Reading replacements in a minibinder for a NUDIX protein

The target is a NUDIX domain-containing protein from Chloroflexota, possibly just one domain of it: MSRVANFCPNCGARLTQQERYGRMRPVCPECEYIVFFEPKVAVVVFLLRNNDAELLLVKRGMNPGKGRWALPAGFVDAGEDPKIAAIREVKEETGLDVQIERLLDVFHANDEGLADIVIAYAGRVLGGTLKADDDAEAAAWFTRENIPPIVFTTTDTLIKRWQVGSL

The starting minibinder is: NRYKKQVKKIKEKVKELLKKNNSKEVKELLKQVEELEEMVEDYDDYDDYYYYYEDIKTLAKRLYYLRQ

Co-folded model of the target and the binder:
Amino acid sequence: MSRVANFCPNCGARLTQQERYGRMRPVCPECEYIVFFEPKVAVVVFLLRNNDAELLLVKRGMNPGKGRWALPAGFVDAGEDPKIAAIREVKEETGLDVQIERLLDVFHANDEGLADIVIAYAGRVLGGTLKADDDAEAAAWFTRENIPPIVFTTTDTLIKRWQVGSL
Amino acid sequence: NRYKKQVKKIKEKVKELLKKNNSKEVKELLKQVEELEEMVEDYDDYDDYYYYYEDIKTLAKRLYYLRQ
């Protein structure tokens, strides 16, 4: 969705709309600072066990989607490798140590206000003891037949691929 | 709306800073916060968490630096 910037982050002057690099952008008339709205990047991990028969989901403890089920997920920090972010978020939310096996997809996420780009990885459990923590109220393994209602379209898409064998 | 609460908190802190620091920079920051307060007053998109995010971040960062 659209964003605005009225005040220059460099010098504080009121920004104006000017064409720069092919589109209208907020530009400072005093110091020439150009505002680029950086997308928010999140990672999600599609974590399977038992010969790919069971999927790990977490029950979200924060909005958007509080009290509903989703993949383990979190934002990528500045300077952080997205694969490292994925491993970190799974550990923080579930207690599990995981290895990232492959990239599943990159989504344009526009159905909530938190992330613009979602990078989806497939993962494998290396160890740890499952314990919901941090931003998760619960964590559990689900079979293809027992998937609870899913809060995000990107997660729902990946689950459907898994259910029909085209992940 | 949530922007109103965020802006009000920044405004209160800028007013407190103004009691200790009457510089041109702090006065200008207060003016900008008041301007943003007017902008967000009528904003009515409940699910838009990011529309004014950059402005709030910019003004909060300026407050932080001026308090140093």
């Amino acid at each position: 969705m659209s964003r605005v910037a009225n005040f220059c982050p460099n010098c504080g002057a009121r920004l104006t709309q000017q064409e720069r690099y092919g589109r209208m952008r907020p530009v400072c008339p005093e110091c020439e600072y150009i505002v680029f709205f950086e997308p928010k990047v999140a990672v999600v991990v599609f974590l399977l066990r038992n010969n790919d028969a069971e999927l790990l989901l977490v029950k979200r403890g924060m909005n958007p989607g509080k009290g509903r089920w989703a993949l383990p997920a979190g934002f990528v920090d500045a300077g952080e490798d997205p694969k490292i972010a994925a491993i970190r978020e799974v550990k923080e939310e579930t207690g599990l140590d995981v290895q990232i096996e492959r990239l599943l997809d990159v989504f344009h996420a526009n159905d909530e206000g938190l992330a613009d780009i979602v990078i989806a990885y497939a993962g494998r459990v290396l160890g740890g003891t499952l314990k919901a923590d941090d931003d998760a109220e619960a964590a559990a393994w689900f079979t293809r037949e027992n998937i609870p209602p899913i809060v995000f379209t990107t997660t729902d898409t990946l689950i459907k691929r898994w259910q029909v064998g085209s992940l | 709306n949530r922007y109103k609460k965020q802006v009000k908190k920044i405004k209160e802190k800028v007013k407190e800073l103004l009691k200790k620091n009457n510089s041109k920079e702090v006065k200008e920051l207060l003016k900008q916060v008041e301007e943003l307060e007017e902008m967000v007053e009528d904003y009515d998109d409940y699910d838009d968490y990011y529309y004014y995010y950059e402005d709030i971040k910019t003004l909060a960062k300026r407050l932080y630096y001026l308090r140093q």

Every structure and every effect on binding here is a computed estimate, and none has been measured.

1. How does D55M/T58V change predicted affinity for the target? It probably lowers it sharply, so the starting design remains the running best. In the binder's third helix, D55 hydrogen-bonds to the target's N6 and the backbone of N6 and F7, while T58 rests against target F7 and P9. The candidate cannot be placed reliably. Methionine is a poor substitute for a carboxylate's hydrogen bonding, a plausible cause, though T58V may contribute.

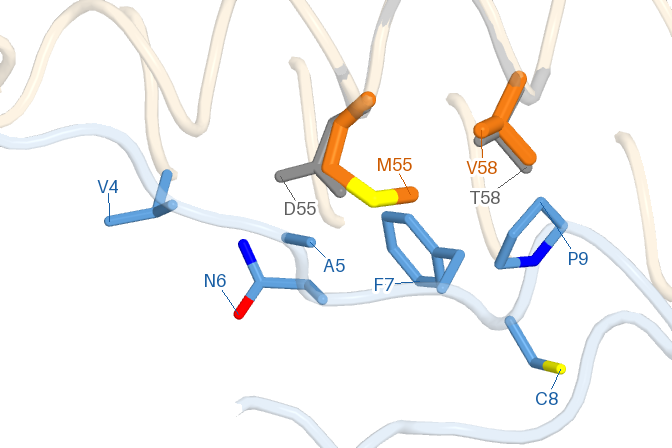
D55M/T58V is overlaid on the earlier design's pose near target N6, F7 and P9, with old side chains gray, new ones orange and target residues blue. Only one of the repeated predictions is pictured each time, with dashes for its possible hydrogen bonds; some don't hold up in repeat predictions, and the text doesn't count them.

2. What verdict would you give E54F for binding the target? Favourable: predicted binding goes up, and this becomes the running best. E54, in the third helix, lies against target F37 with its negative charge close to target E38. Phenylalanine keeps the F37 contact and also reaches target A5, P9 and V35. The gain likely comes from covering this hydrophobic patch while removing a charge repulsion.

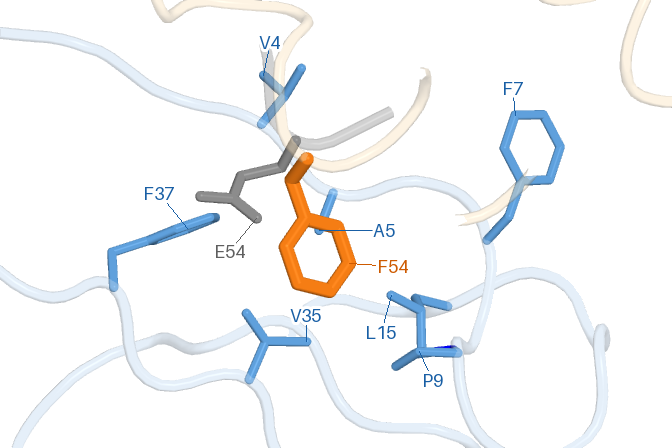
E54F is shown with target A5, P9, V35 and F37.

3. What is the net effect on binding when the running best takes on D47Y? Essentially none is predicted, and the replacement is left behind. D47, in the loop between the binder's second and third helices, has no lasting hold on the target. Tyrosine only grazes target D111, apparently too little to matter.

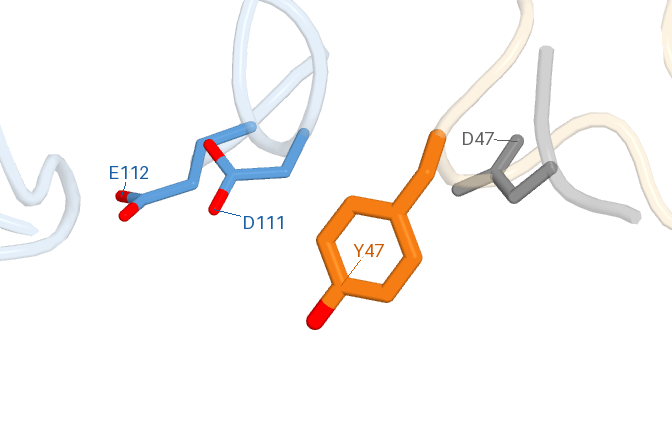
D47Y is shown near target D111 and E112, with the old binder overlaid on the new pose.

4. How does E35K/F54M affect affinity? It probably lowers it a great deal, and neither replacement is kept. E35, in the second helix, forms a salt bridge with target R14, and binder F54 covers the hydrophobic patch. Lysine would bring a like charge toward R14, and methionine gives up the broad ring. Either could be responsible, and no dependable complex emerges to tell them apart.

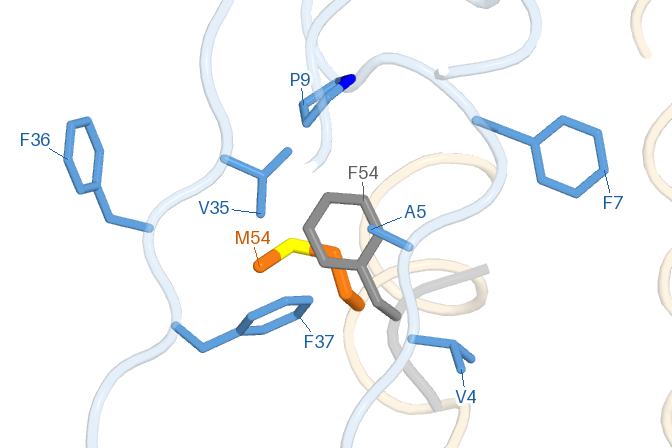
F54M is shown with target A5, P9, V35 and F37.

5. What verdict would you give D55G/L59M? Strongly unfavourable: predicted binding falls steeply, and the running best stands. Glycine has no side chain to make D55's hydrogen bonds, while methionine replaces a third-helix leucine that leans on target F7. The binder's placement becomes uncertain. The lost bonds are a likely reason, although glycine can also loosen a helix and L59M is not tested alone.

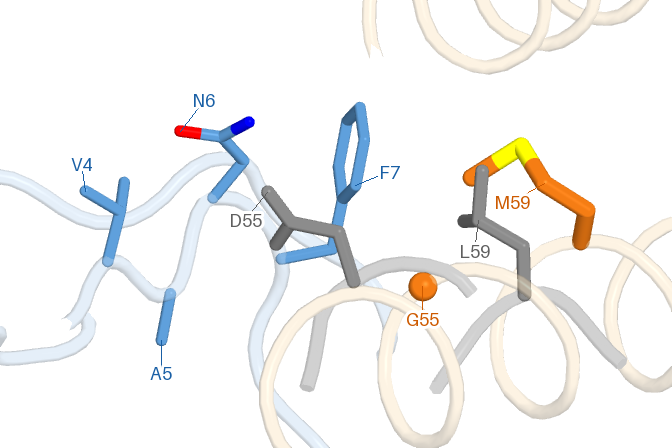
D55G/L59M is shown beside target V4, A5, N6 and F7.

6. What is the net effect of altering the running best with Y65R? Binding is expected to stay about level, so Y65 remains. This tyrosine, late in the third helix, makes no consistent contact. Arginine reaches the backbone of target P9 with a hydrogen bond, but a bond at the rim may gain little over one with water.

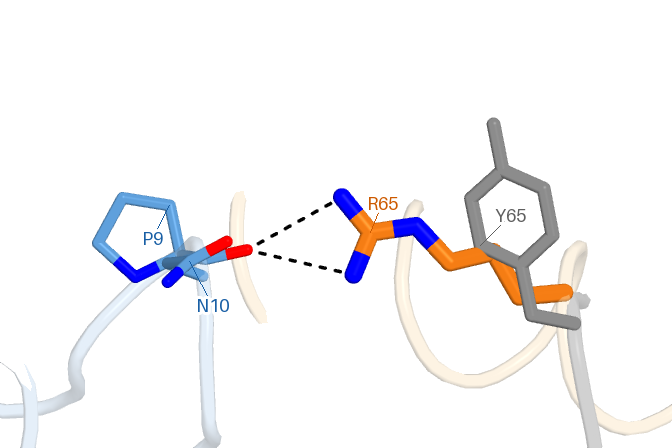
Y65R is shown with target P9 and N10.

7. How does K9D/E28R/Q32N/R62L change affinity? It probably raises it, and all four replacements enter the running best. In the second helix, E28 has no regular partner, whereas R28 forms a salt bridge with target E30, hydrogen-bonds to the backbone of target C11 and lies along G12 and A13. Binder N32 preserves glutamine's contact with target F7 and its bond to the G12 backbone. Binder L62 only skims the target's C8–G12 loop, and position 9, in the first helix, stays out of contact. R28 offers the most evident explanation, but its share is not isolated.

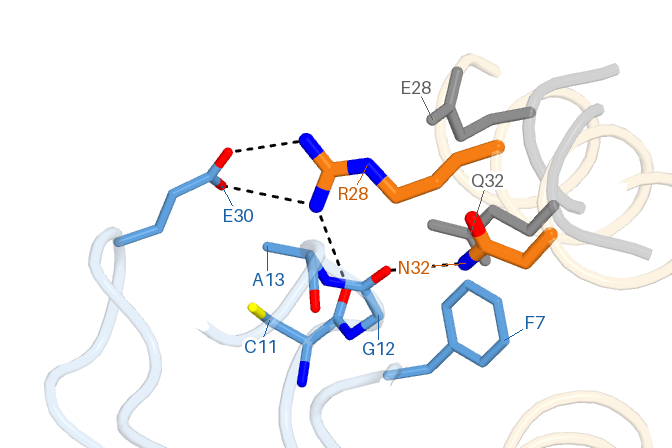
E28R/Q32N is shown with target F7, C11, G12, A13 and E30.

8. What verdict would you give Y65R on this running best? Neutral: predicted binding is about flat, and it is not adopted. Where the tyrosine has no stable contact, arginine now hydrogen-bonds to the backbone of both P9 and N10 on the target. Added bonds at this edge again seem to count for little.

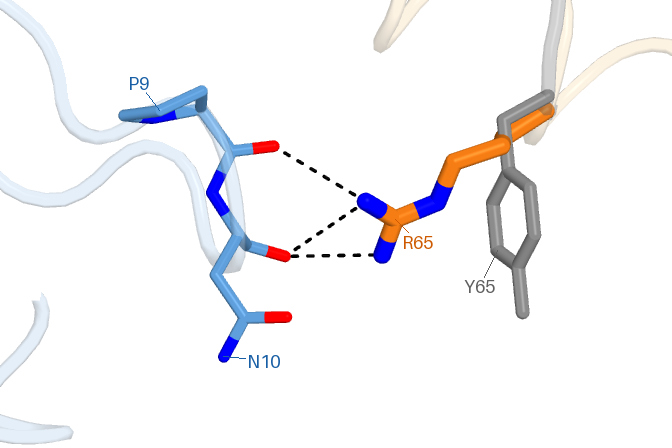
Y65R is shown beside target P9 and N10.

9. What is the net effect of D47Y/K61G? No real change in binding is predicted, and the running best is retained. In the loop, D47 brushes target N63 and L114, while Y47 settles against target P64. In the third helix, G61 gives up lysine's faint touch on target P9. Elsewhere, binder Y46 gains contact with target N63 and P64, and binder Y50 with target R3, but binder M39 leaves target N6 and binder Y51 no longer nestles against target V4. Gains and losses may cancel.

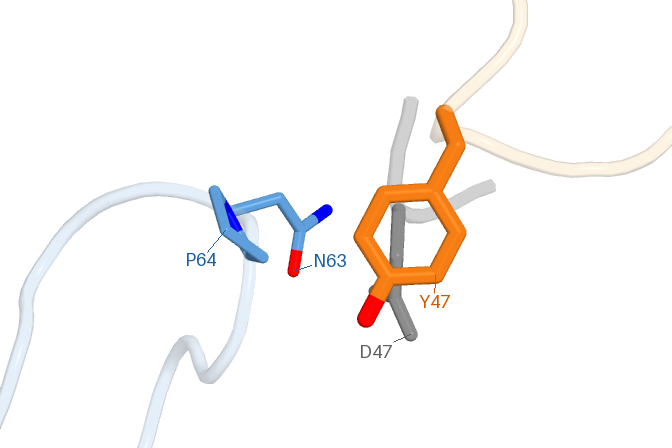
D47Y is shown with target N63 and P64.

10. How does D55I change affinity? It probably lowers it severely, so D55 stays. Isoleucine is of broadly similar size, but its side chain cannot accept hydrogen bonds from target N6 or the neighbouring backbone, and no trustworthy binding position is found. Made alone, this replacement shows that the prediction depends on position 55, presumably through those bonds.

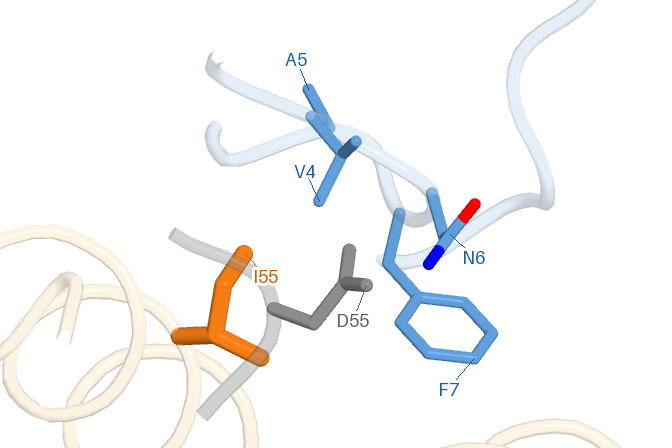
D55I is shown with target V4, A5, N6 and F7.

11. What verdict would you give Y51I/D55S? Very unfavourable: predicted binding drops far, and the candidate is set aside. In the loop, I51 keeps tyrosine's backbone pairing and contact with target V4 but loses target S2. Binder S55 still hydrogen-bonds to target N6, yet lacks aspartate's bond to the F7 backbone and its contact with A5. Binder Y50 picks up target R3. A small, neutral hydroxyl may be an inadequate stand-in for the carboxylate, though Y51I could share the blame.

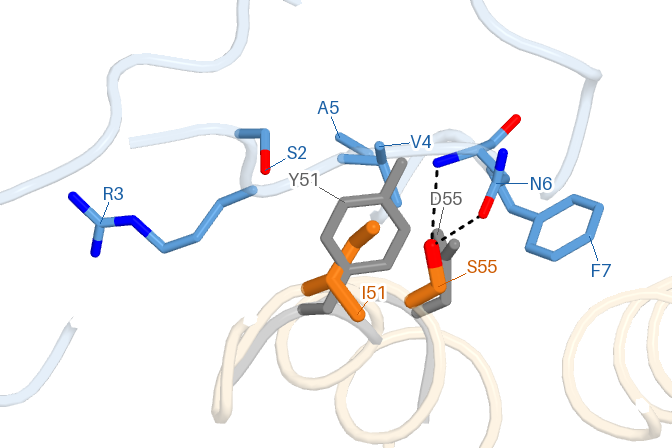
Y51I/D55S is shown along target residues S2 to F7.

12. What is the net effect of giving the running best D55F? A large loss in binding is predicted, and aspartate is kept. The ring cannot reproduce the hydrogen bonds to target N6 and F7, may crowd that stretch, and leaves the modelled complex unreliable. The side chain that suits binder position 54 thus fares badly next door, where the partners are polar groups.

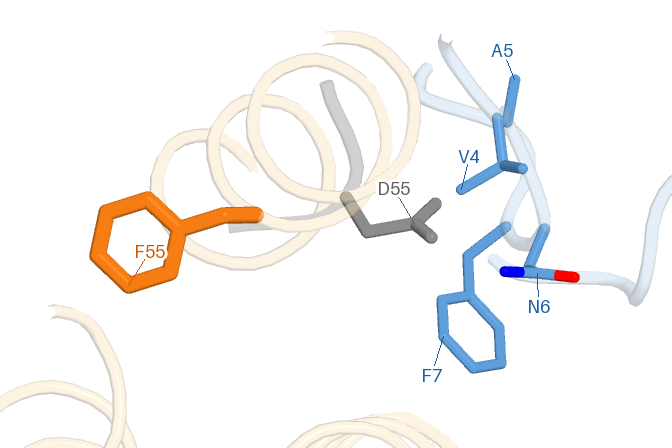
D55F is overlaid on the earlier design's pose near target A5, N6 and F7.

13. How does D47Y/Y53E change affinity? It probably raises it, and both replacements are carried forward. Y53, in the third helix, has no persistent contact, whereas E53 forms a salt bridge with target K40. Binder Y47 trades aspartate's light touches for a backbone-to-backbone hydrogen bond with target G113. Nearby, binder D45 bonds to target N63 and binder Y46 lies against target G65, pairing with its backbone, although binder Y50 loses its packing against target L114. D47Y did little earlier, which points toward Y53E, but the two may work together.

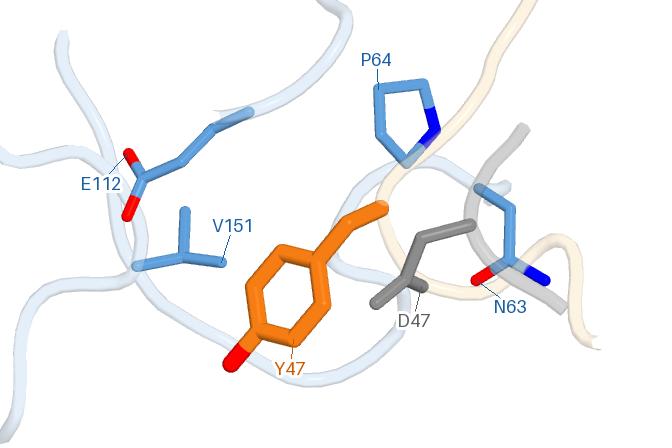
D47Y is shown with target N63, P64, E112 and V151.

14. What verdict would you give R28K/M39F/D48E/E53D? Unfavourable: predicted binding goes down, and none is retained. Binder K28 keeps target C11 and G12 but loses A13 and the salt bridge to E30. Binder F39 touches target N6 as methionine does, binder D53 still pairs with target K40, and binder E48 drops aspartate's marginal contacts. The loop's links from D45 and Y46 to target N63 and G65 also vanish. Conserving charge does not conserve reach or geometry, which may explain the decline, though no single replacement can be blamed.

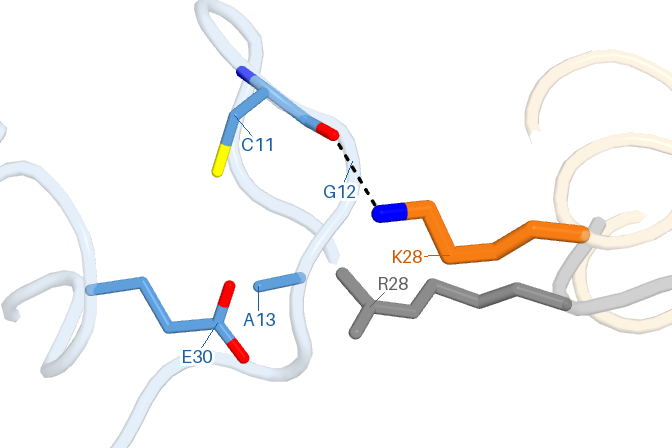
R28K is shown with target C11, G12, A13 and E30.

15. What is the net effect of D45Q/D48V/Y50F/L62V? A net loss in binding is predicted, so the running best is unchanged. In the loop, Q45 bonds to target D135 instead of N63, and V48 loses aspartate's glancing contacts. F50 stays against the target but lacks the hydroxyl with which tyrosine bonds to target D116. Binder V62, like leucine, hardly engages. Binder Y46 lets go of target G65, and binder Y49 shifts from target P64 to K40. The rearranged loop plausibly fits less well, but the individual effects remain entangled.

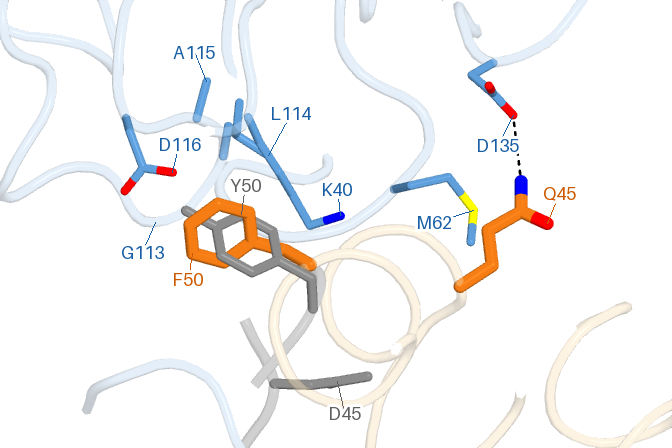
Y50F/D45Q is shown with target K40, G113, A115, D116 and D135.

16. How does E53V change affinity? It probably lowers it, so E53 is kept. Short, uncharged valine forfeits the salt bridge to target K40 and finds no other partner. Binder D45 also loses its bond to target N63, and binder Y46 moves from target G65 to N63. This lone replacement suggests that glutamate both pairs with the lysine and helps position the loop.

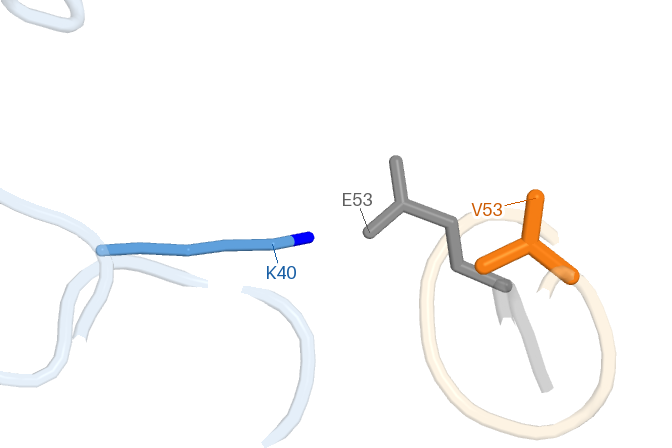
E53V is shown with target K40.

The best design overall is candidate 13, which carries K9D/E28R/Q32N/D47Y/Y53E/E54F/R62L and is predicted to bind far better than the start, with a confidently modelled interface: NRYKKQVKDIKEKVKELLKKNNSKEVKRLLKNVEELEEMVEDYDDYYDYYYYEFDIKTLAKLLYYLRQ

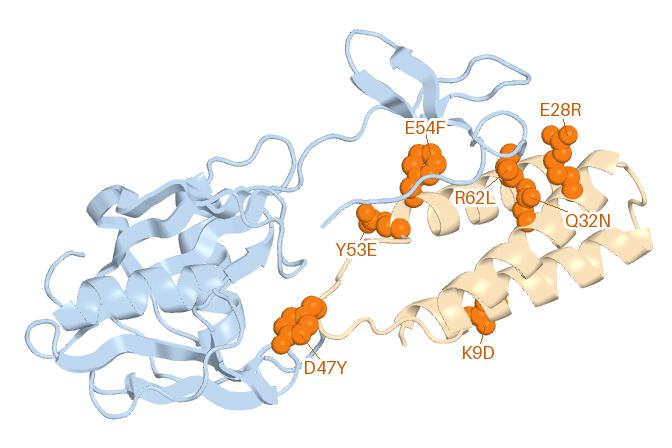
The whole final complex is shown with the target pale blue, the binder pale orange and side chains that differ from the start as orange spheres.

The predictions favour a binder anchored on the target's N-terminal stretch. They call for aspartate at binder position 55, hydrogen-bonding to target N6 and the N6–F7 backbone, and phenylalanine at 54, covering target A5, P9, V35 and F37. Binder N32, E35, T58 and L59 surround target F7, while binder Y51 pairs with the backbone of target V4.

Around this centre, they favour complementary charges: binder E53 with target K40 and, on evidence from combined replacements only, binder R28 with target E30 and binder E35 with target R14. The preferred loop links binder D45, Y46, Y47 and Y50 to target N63, G65, G113 and D116, respectively.

Above all, the predictions argue against replacing D55, since every candidate that does so fares far worse. They also discourage an acid at 54, valine at 53 and changes that pull the loop away from target G65. Extra hydrogen bonds from position 65 bring no evident benefit.